Mutating a minibinder against a carboxymuconolactone decarboxylase-like protein

The target is a carboxymuconolactone decarboxylase-like domain-containing protein from Bacteroidota.

Target sequence: MKKERINYQEAPKEIYELMLNIESYLKKCGIDHSLIELIKIRTSQINGCGYCLDMHHKDALKAGEEFKRLYLLPAWEESPVYSEKERIVLNLTEVLTKLSSSSAGVVEEAYQKMSGHYSKTQIAQIVFAICQINSWNRIAITFGNIPGSYEVG

Starting binder sequence: MLTYKEIEKILSENLTKKELRILLNHPYFQMLMNINMEDTGEDAKKAKKGSKYGWEVGVMSKSAFKKMLRRFVDLVGTPQMSKSILDKLLKIAQ

The predicted pose of the binder on its target:
Amino acid sequence: MKKERINYQEAPKEIYELMLNIESYLKKCGIDHSLIELIKIRTSQINGCGYCLDMHHKDALKAGEEFKRLYLLPAWEESPVYSEKERIVLNLTEVLTKLSSSSAGVVEEAYQKMSGHYSKTQIAQIVFAICQINSWNRIAITFGNIPGSYEVG
Amino acid sequence: MLTYKEIEKILSENLTKKELRILLNHPYFQMLMNINMEDTGEDAKKAKKGSKYGWEVGVMSKSAFKKMLRRFVDLVGTPQMSKSILDKLLKIAQ
Repeated sequence: MKKERINYQEAPKEIYELMLNIESYLKKCGIDHSLIELIKIRTSQINGCGYCLDMHHKDALKAGEEFKRLYLLPAWEESPVYSEKERIVLNLTEVLTKLSSSSAGVVEEAYQKMSGHYSKTQIAQIVFAICQINSWNRIAITFGNIPGSYEVG
Repeated sequence: MLTYKEIEKILSENLTKKELRILLNHPYFQMLMNINMEDTGEDAKKAKKGSKYGWEVGVMSKSAFKKMLRRFVDLVGTPQMSKSILDKLLKIAQ
């Protein structure tokens, strides 16, 4: 048997209540679901969260995402399969996930690209989506959730 | 008030074995079970060795169980979870 260190039932339930409320908001806020899944998958690749990567890869495929768009995602900058609006969000995802390596100038550039395509409200919603998956990645890694154990239905 | 065993029985009567496994192992379902199960003290002390999950020893009102199922359907939805499973959950939550 592999090592889950903490399963979800052992963590304070109040924290998950708050996080699930954010998930509900993001589901209803109008940001395209396909884009949210790309954010989650790219972030999980950067942070090395196998559980989240497996889960969201399966979810994206179930929702009709193309396999090519998923396996090329680590090289999205060189890949022609993403729209400009998707590329701008993937760039922000990189910058905010690798925040300790991102200068204020890089953050400013990422924001300005976003502002050419998204309203301030949409930018905030996308930022919260990025923050949320970063939090789930850290939780899943620390708790030791086993990559591949998620089963899409 | 429903124990986990009673909840599992209700679910198993309406879901296939595979669908039940998918549901019980879904991280959001596990979180919602944890949020809604109330420890009565007496049941927690009887719950025992061999129980892997804390919520296996608590209780939940029927109304809380139905509300939890509706919340789960809203959180997950299609296409991530099949309409068949979700419709069965909504029928239970009627």

All structures and changes in binding described here are computed predictions, not laboratory measurements.

Design 1. With p.Asn34His + p.Gly54His + p.Asp74Glu installed, the binder is predicted to be superior to the starting design. In binder helix 3, His34 keeps the asparagine's hydrogen bond to the backbone of target Ala11, adds bonds to target Gln9 and Lys13, and rests against target Tyr16. Loop residue His54 bonds to the same Gln9, which glycine only grazed, while Glu74 in helix 5 preserves a salt bridge to target Lys28. Histidine's combination of a flat ring and polar nitrogens plausibly suits exposed backbone, although no mutation can be credited alone. All three are carried forward.

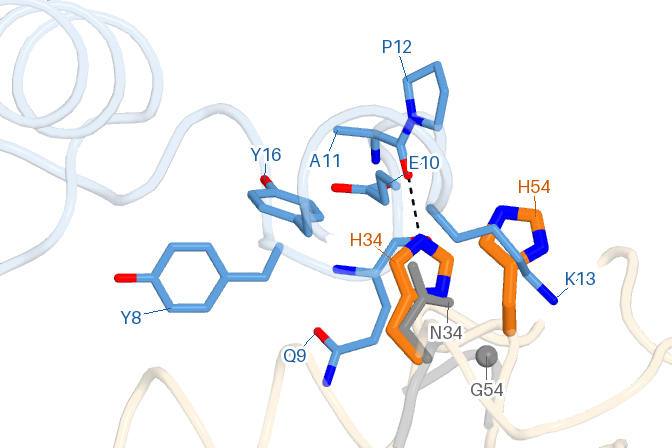
Mutations p.Asn34His and p.Gly54His near target Gln9, Ala11, Lys13 and Tyr16, with old side chains gray, new ones orange and target residues blue. In every panel, a dashed line is a polar contact in that particular model; the description keeps to bonds found in a majority of the models.

Design 2. Following p.Asn25Asp + p.His34Phe + p.Leu75Arg, the modelled complex is far less stable than that of the best design so far. The binder cannot be placed reliably, so explanations rest on the old contacts. Binder Asn25 had no lasting partner, but phenylalanine cannot reproduce the side-chain hydrogen bonds of His34. Arginine brings bulk and charge to helix 5, where Leu75 lay against target Leu20, Glu23 and Ser24.

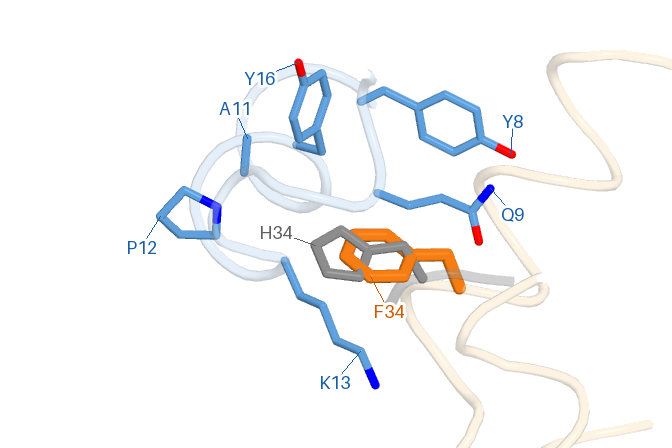
Mutation p.His34Phe beside target Gln9, Ala11, Lys13 and Tyr16.

Design 3. Computationally, the binder carrying p.Ile22Leu + p.Pro27Ala + p.Gln80Leu binds much less favorably than the best design so far. Its position on the target is uncertain. Previously, Ile22 in binder helix 2 met target Glu151 and Gly153, Pro27 in helix 3 met target Met55 and Tyr150, and loop residue Gln80 hydrogen-bonded to target His33. Changing the first side chain's branching, shrinking the second and making the third nonpolar could each contribute.

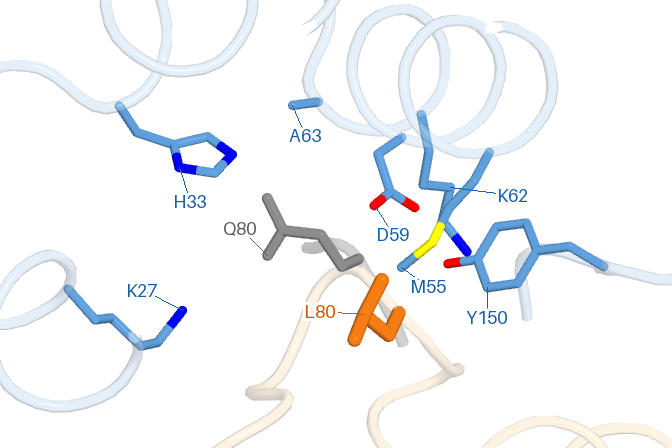
Mutation p.Gln80Leu, laid onto the earlier design's pose, near target His33, Asp59 and Ala63.

Design 4. With p.Pro27Glu + p.Pro79Ala installed, the binder is expected to be greatly inferior to the best design so far. Binder Glu27 gains a hydrogen bond to target Tyr51 and still touches Met55, but leaves Tyr150. In the binder's loop, Ala79 only brushes target Ala63, against which proline rested. A new hydrogen bond seems poor compensation for two rings that supply nonpolar surface and restrain the backbone.

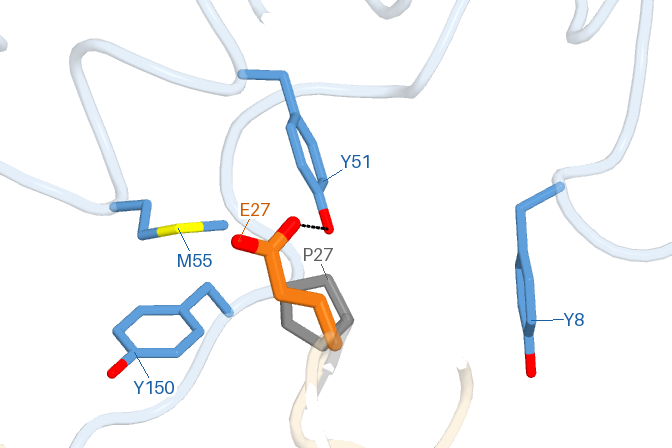
Mutation p.Pro27Glu among target Tyr8, Tyr51, Met55 and Tyr150.

Design 5. Following p.Ile22Gln + p.Tyr53His, the predicted complex is less stable than that of the best design so far. Binder Gln22 touches target Val152 instead of Glu151 and Gly153, and binder Ser82 loses its backbone-to-backbone hydrogen bond with that glycine. Loop residue His53 gives up the tyrosine's contacts with target Asn7 and Gln9. Both ends of the target chain thus appear more loosely held.

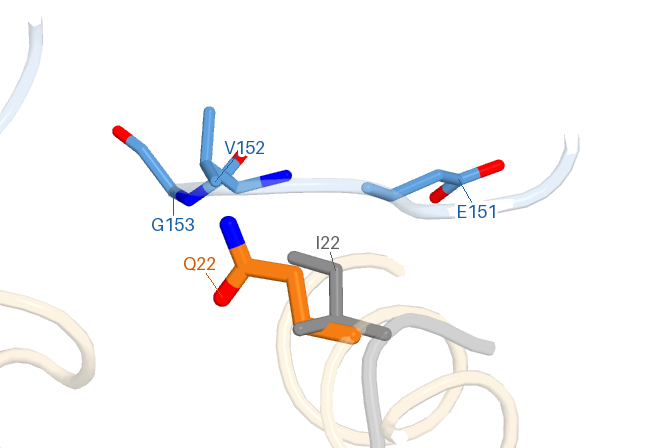
Mutation p.Ile22Gln beside target Glu151, Val152 and Gly153.

Design 6. Computationally, the binder carrying p.Tyr28Gly + p.Tyr53His + p.Leu75Ile compares unfavorably with the best design so far. Tyr28 in binder helix 3 covered target Leu20 and hydrogen-bonded to Glu23; glycine does neither, and tends to destabilize helices. Binder Ile75 retains target Leu20 but loses Glu23 and Ser24. Binder His53 now hydrogen-bonds to target Tyr8 and Gln9, apparently too little to offset the thinner coverage of the target helix.

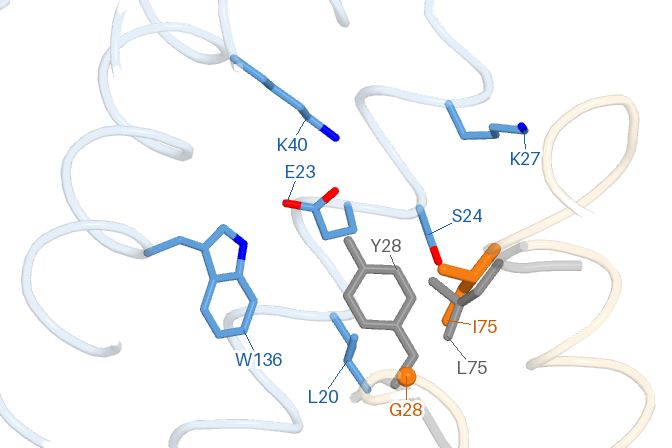
Mutations p.Leu75Ile and p.Tyr28Gly facing target Leu20, Glu23 and Ser24.

Design 7. With p.Asn25Lys + p.Arg71Met + p.Gln80Asn installed, the binder is predicted to fall far below the best design so far. Binder position 25 remains out of contact. In helix 5, Met71 trades the arginine's hydrogen bond to target Asn21 for nonpolar contact with Leu20. Binder Asn80, one carbon shorter than glutamine, keeps target Asp59 but no longer reaches His33. The lost polar links may matter, as may the accompanying loss of the bond from binder His34 to target Gln9.

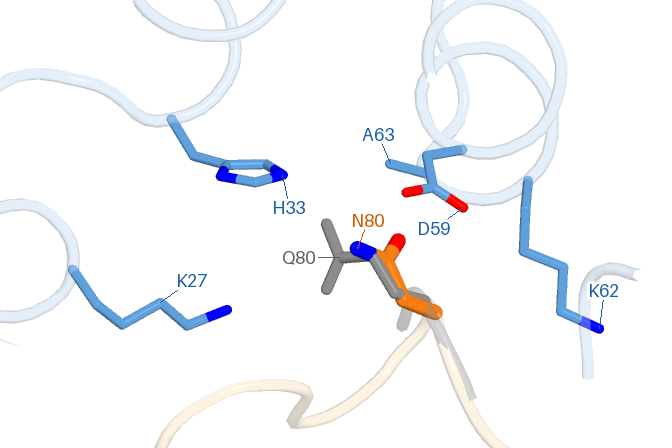
Mutation p.Gln80Asn near target His33, Asp59 and Ala63.

Design 8. Following p.Trp55His + p.Val57His, the modelled complex is more stable than that of the best design so far. Loop residue His55 lies against target Gln9, as tryptophan did, and adds a hydrogen bond through its own backbone. The smaller ring may let the loop settle closer to this polar residue. Binder position 57 makes no persistent contact before or after, so its role is unexplained. Elsewhere, binder Ile22 gains target Val152. Both mutations join those of design 1.

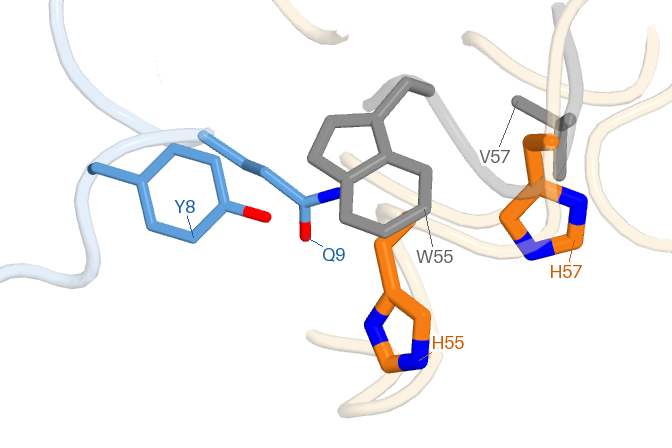
Mutations p.Trp55His and p.Val57His with target Tyr8 and Gln9.

Design 9. Computationally, the binder carrying p.Ile22Met + p.Pro27Ala binds far less favorably than the best design so far, now design 8. No dependable binding arrangement emerges. Binder Ile22 had spanned target Glu151 to Gly153, while Pro27 sat among target Tyr51, Met55 and Tyr150. Every replacement of Pro27 has accompanied a large predicted loss, suggesting that its compact ring fits this aromatic and sulfur-containing patch, although it is never changed alone.

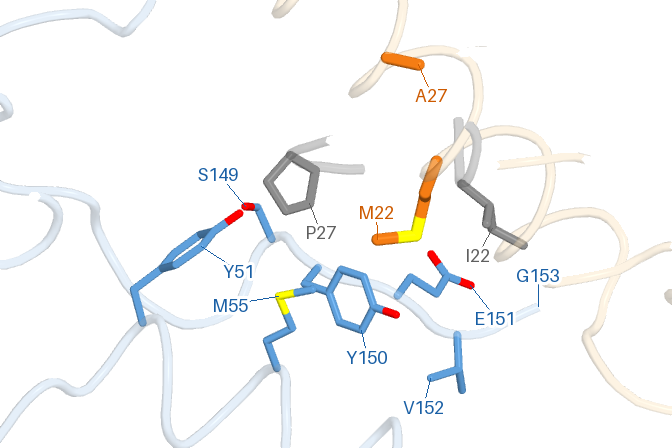
Mutations p.Ile22Met and p.Pro27Ala, laid onto the earlier design's pose, near target Tyr51, Met55 and Tyr150 to Gly153.

Design 10. With p.His34Gln + p.Ser82Gly installed, the binder is expected to be much poorer than the best design so far. Binder Gln34 still hydrogen-bonds to the backbone of target Gln9 and Ala11 but loses Tyr16. Loop residue Gly82 gives up the serine's hydrogen bonds to target Gly153, and binder Met37 and His55 lose backbone bonds too. Together with design 2, this suggests that position 34 benefits from both a ring and polarity, though the loss of Ser82 could also explain the result.

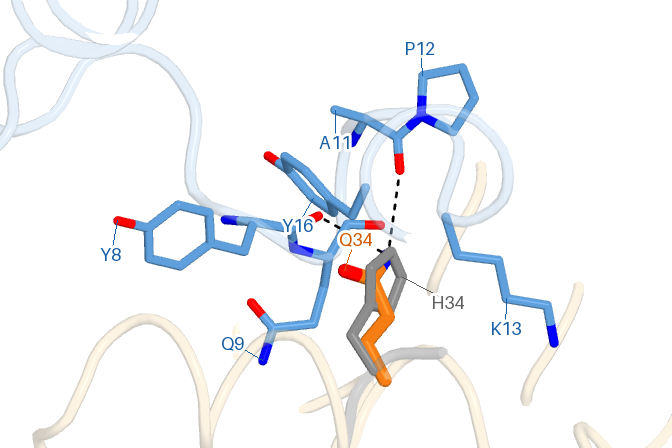
Mutation p.His34Gln beside target Tyr8, Gln9, Ala11 and Tyr16.

Design 11. Following p.Ile22Met + p.Gly50His + p.Gln80Gly, the predicted complex is less stable than that of the best design so far. Binder Met22 keeps the isoleucine's partners, and loop position 50 stays clear of the target. Binder Gly80 only skims target Asp59, where glutamine rested, and may loosen its own loop. The decline is milder than in design 9, which shares Met22, pointing further toward Ala27 as the main problem there.

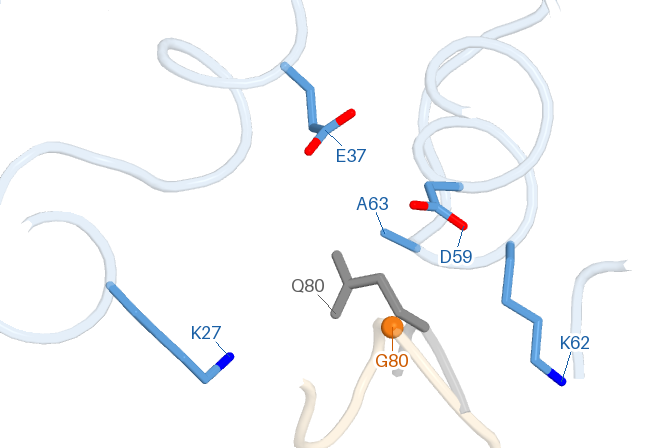
Mutation p.Gln80Gly near target Asp59, Lys62 and Ala63.

Design 12. Computationally, the binder carrying p.Ile22Met + p.Gln30Pro + p.Gln80Gly binds less favorably than the best design so far. Pro30 in binder helix 3 keeps the glutamine's contact with target Tyr8. Binder Gly80 leaves target Asp59 and forms a backbone hydrogen bond to Tyr150. However, Met22 retains only target Gly153, from which binder Ser82 and Ile85 both detach. The two mutations shared with design 11 are the likelier cause.

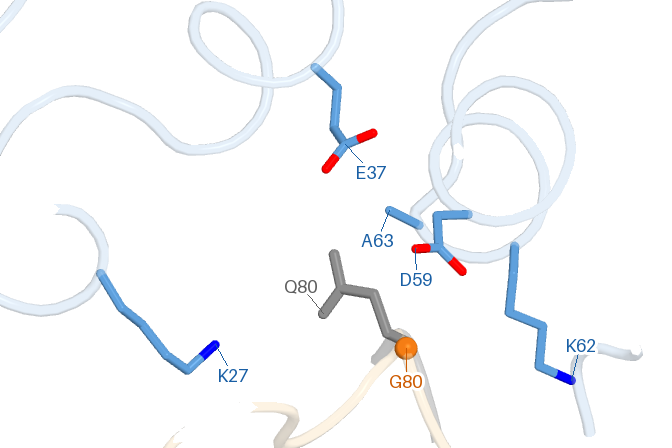
Mutation p.Gln80Gly with target Glu37, Asp59, Lys62 and Ala63.

Design 13. With p.Lys18Leu + p.Gln30Asp + p.Leu75Asn installed, the binder is predicted to be far inferior to the best design so far. Position 18 in binder helix 2 remains marginal to target Glu151, and binder Asp30 adds hydrogen bonds to target Tyr8 and Gln9. Binder Asn75 bonds to target Ser24 but abandons Leu20 and Glu23. Arginine, isoleucine and asparagine at this position all appear in losing designs, consistent with a need for leucine's shape as well as its hydrophobicity.

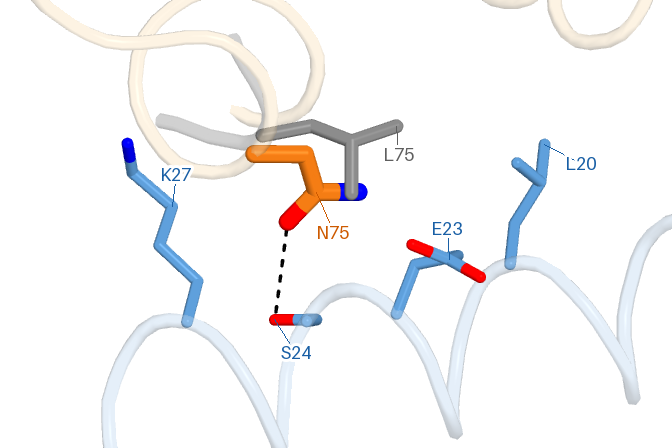
Mutation p.Leu75Asn facing target Leu20, Glu23, Ser24 and Lys27.

Design 14. Following p.Met31Lys + p.Ile35Val + p.Gln80Tyr, the modelled complex is less stable than that of the best design so far. In binder helix 3, Lys31 still meets target Tyr16 and Trp136 but loses Leu20, as does binder Leu75. Binder Val35 retains target Tyr16 and Glu17, while Tyr80 extends beyond target Asp59 to Glu37 and Ala63. Placing a charge in the hydrophobic patch plausibly outweighs these extra contacts.

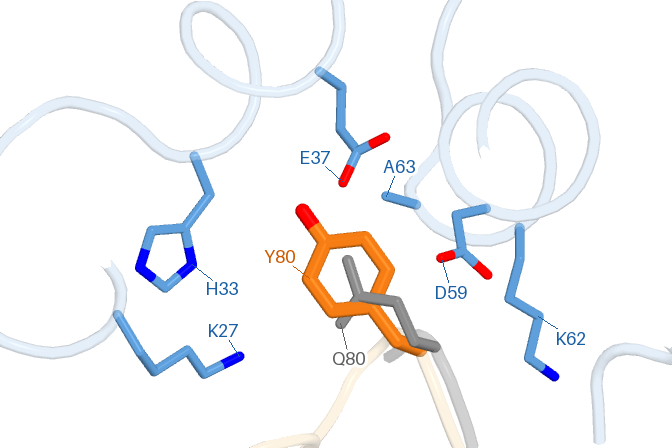
Mutation p.Gln80Tyr near target Glu37, Asp59 and Ala63.

Design 15. Computationally, the binder carrying p.Glu8Met + p.Gln30Pro binds comparably to the best design so far. Position 8 in binder helix 1 lies outside the interface, and Pro30 again preserves contact with target Tyr8. Binder Gln80 gains a hydrogen bond to target Tyr150, while contacts with target Val152 and Gly153 thin out. Proline seems tolerated here, supporting the reading of design 12, but neither mutation is kept.

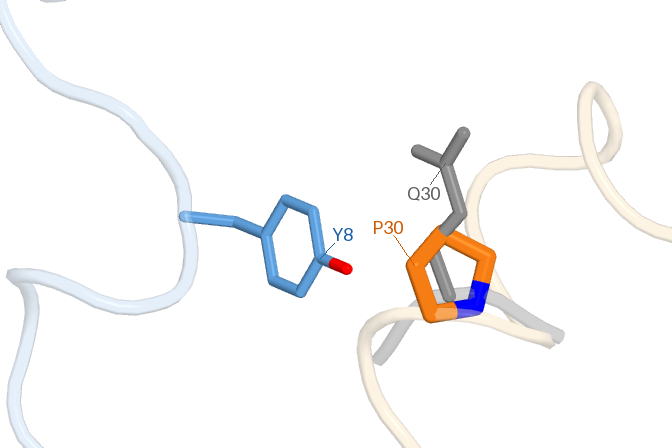
Mutation p.Gln30Pro beside target Tyr8.

Design 8 is the best overall and is predicted, with a confidently modelled interface, to bind far better than the starting binder. It carries p.Asn34His + p.Gly54His + p.Trp55His + p.Val57His + p.Asp74Glu.

Final binder sequence: MLTYKEIEKILSENLTKKELRILLNHPYFQMLMHINMEDTGEDAKKAKKGSKYHHEHGVMSKSAFKKMLRRFVELVGTPQMSKSILDKLLKIAQ

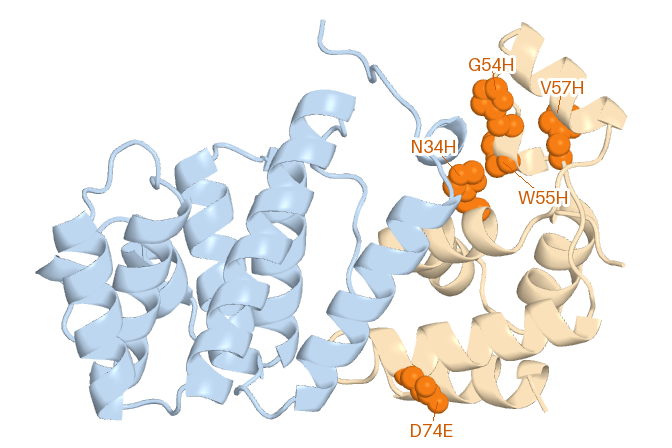
The whole final complex, with the target pale blue, the binder pale orange and side chains that differ from the start as orange spheres.

For this target, the predictions favor a hydrophobic center with polar attachments around it, although every preference is inferred from combined mutations. Binder Tyr28, Met31, Leu32 and Leu75 cover target Leu20, with Met31 also reaching Tyr16 and Trp136. Binder Pro27 supplies a compact ring against target Tyr51, Met55 and Tyr150. Charged or smaller replacements in this center are best avoided, even when they add hydrogen bonds.

Along target Gln9 to Lys13, the predictions favor polar rings, with histidine at binder position 34 and in the loop at 54 and 55. At the target's C-terminal tail, they favor branched, nonpolar Ile22 and hydrogen-bonding Ser82 on the binder. Long polar side chains suit the rim: binder Arg21 pairs with target Glu151, Arg71 with target Glu17 and Asn21, and Gln80 with target Asp59. No replacement of Gln80 appears in an improved design, and glycine in place of a contacting side chain is consistently disfavored.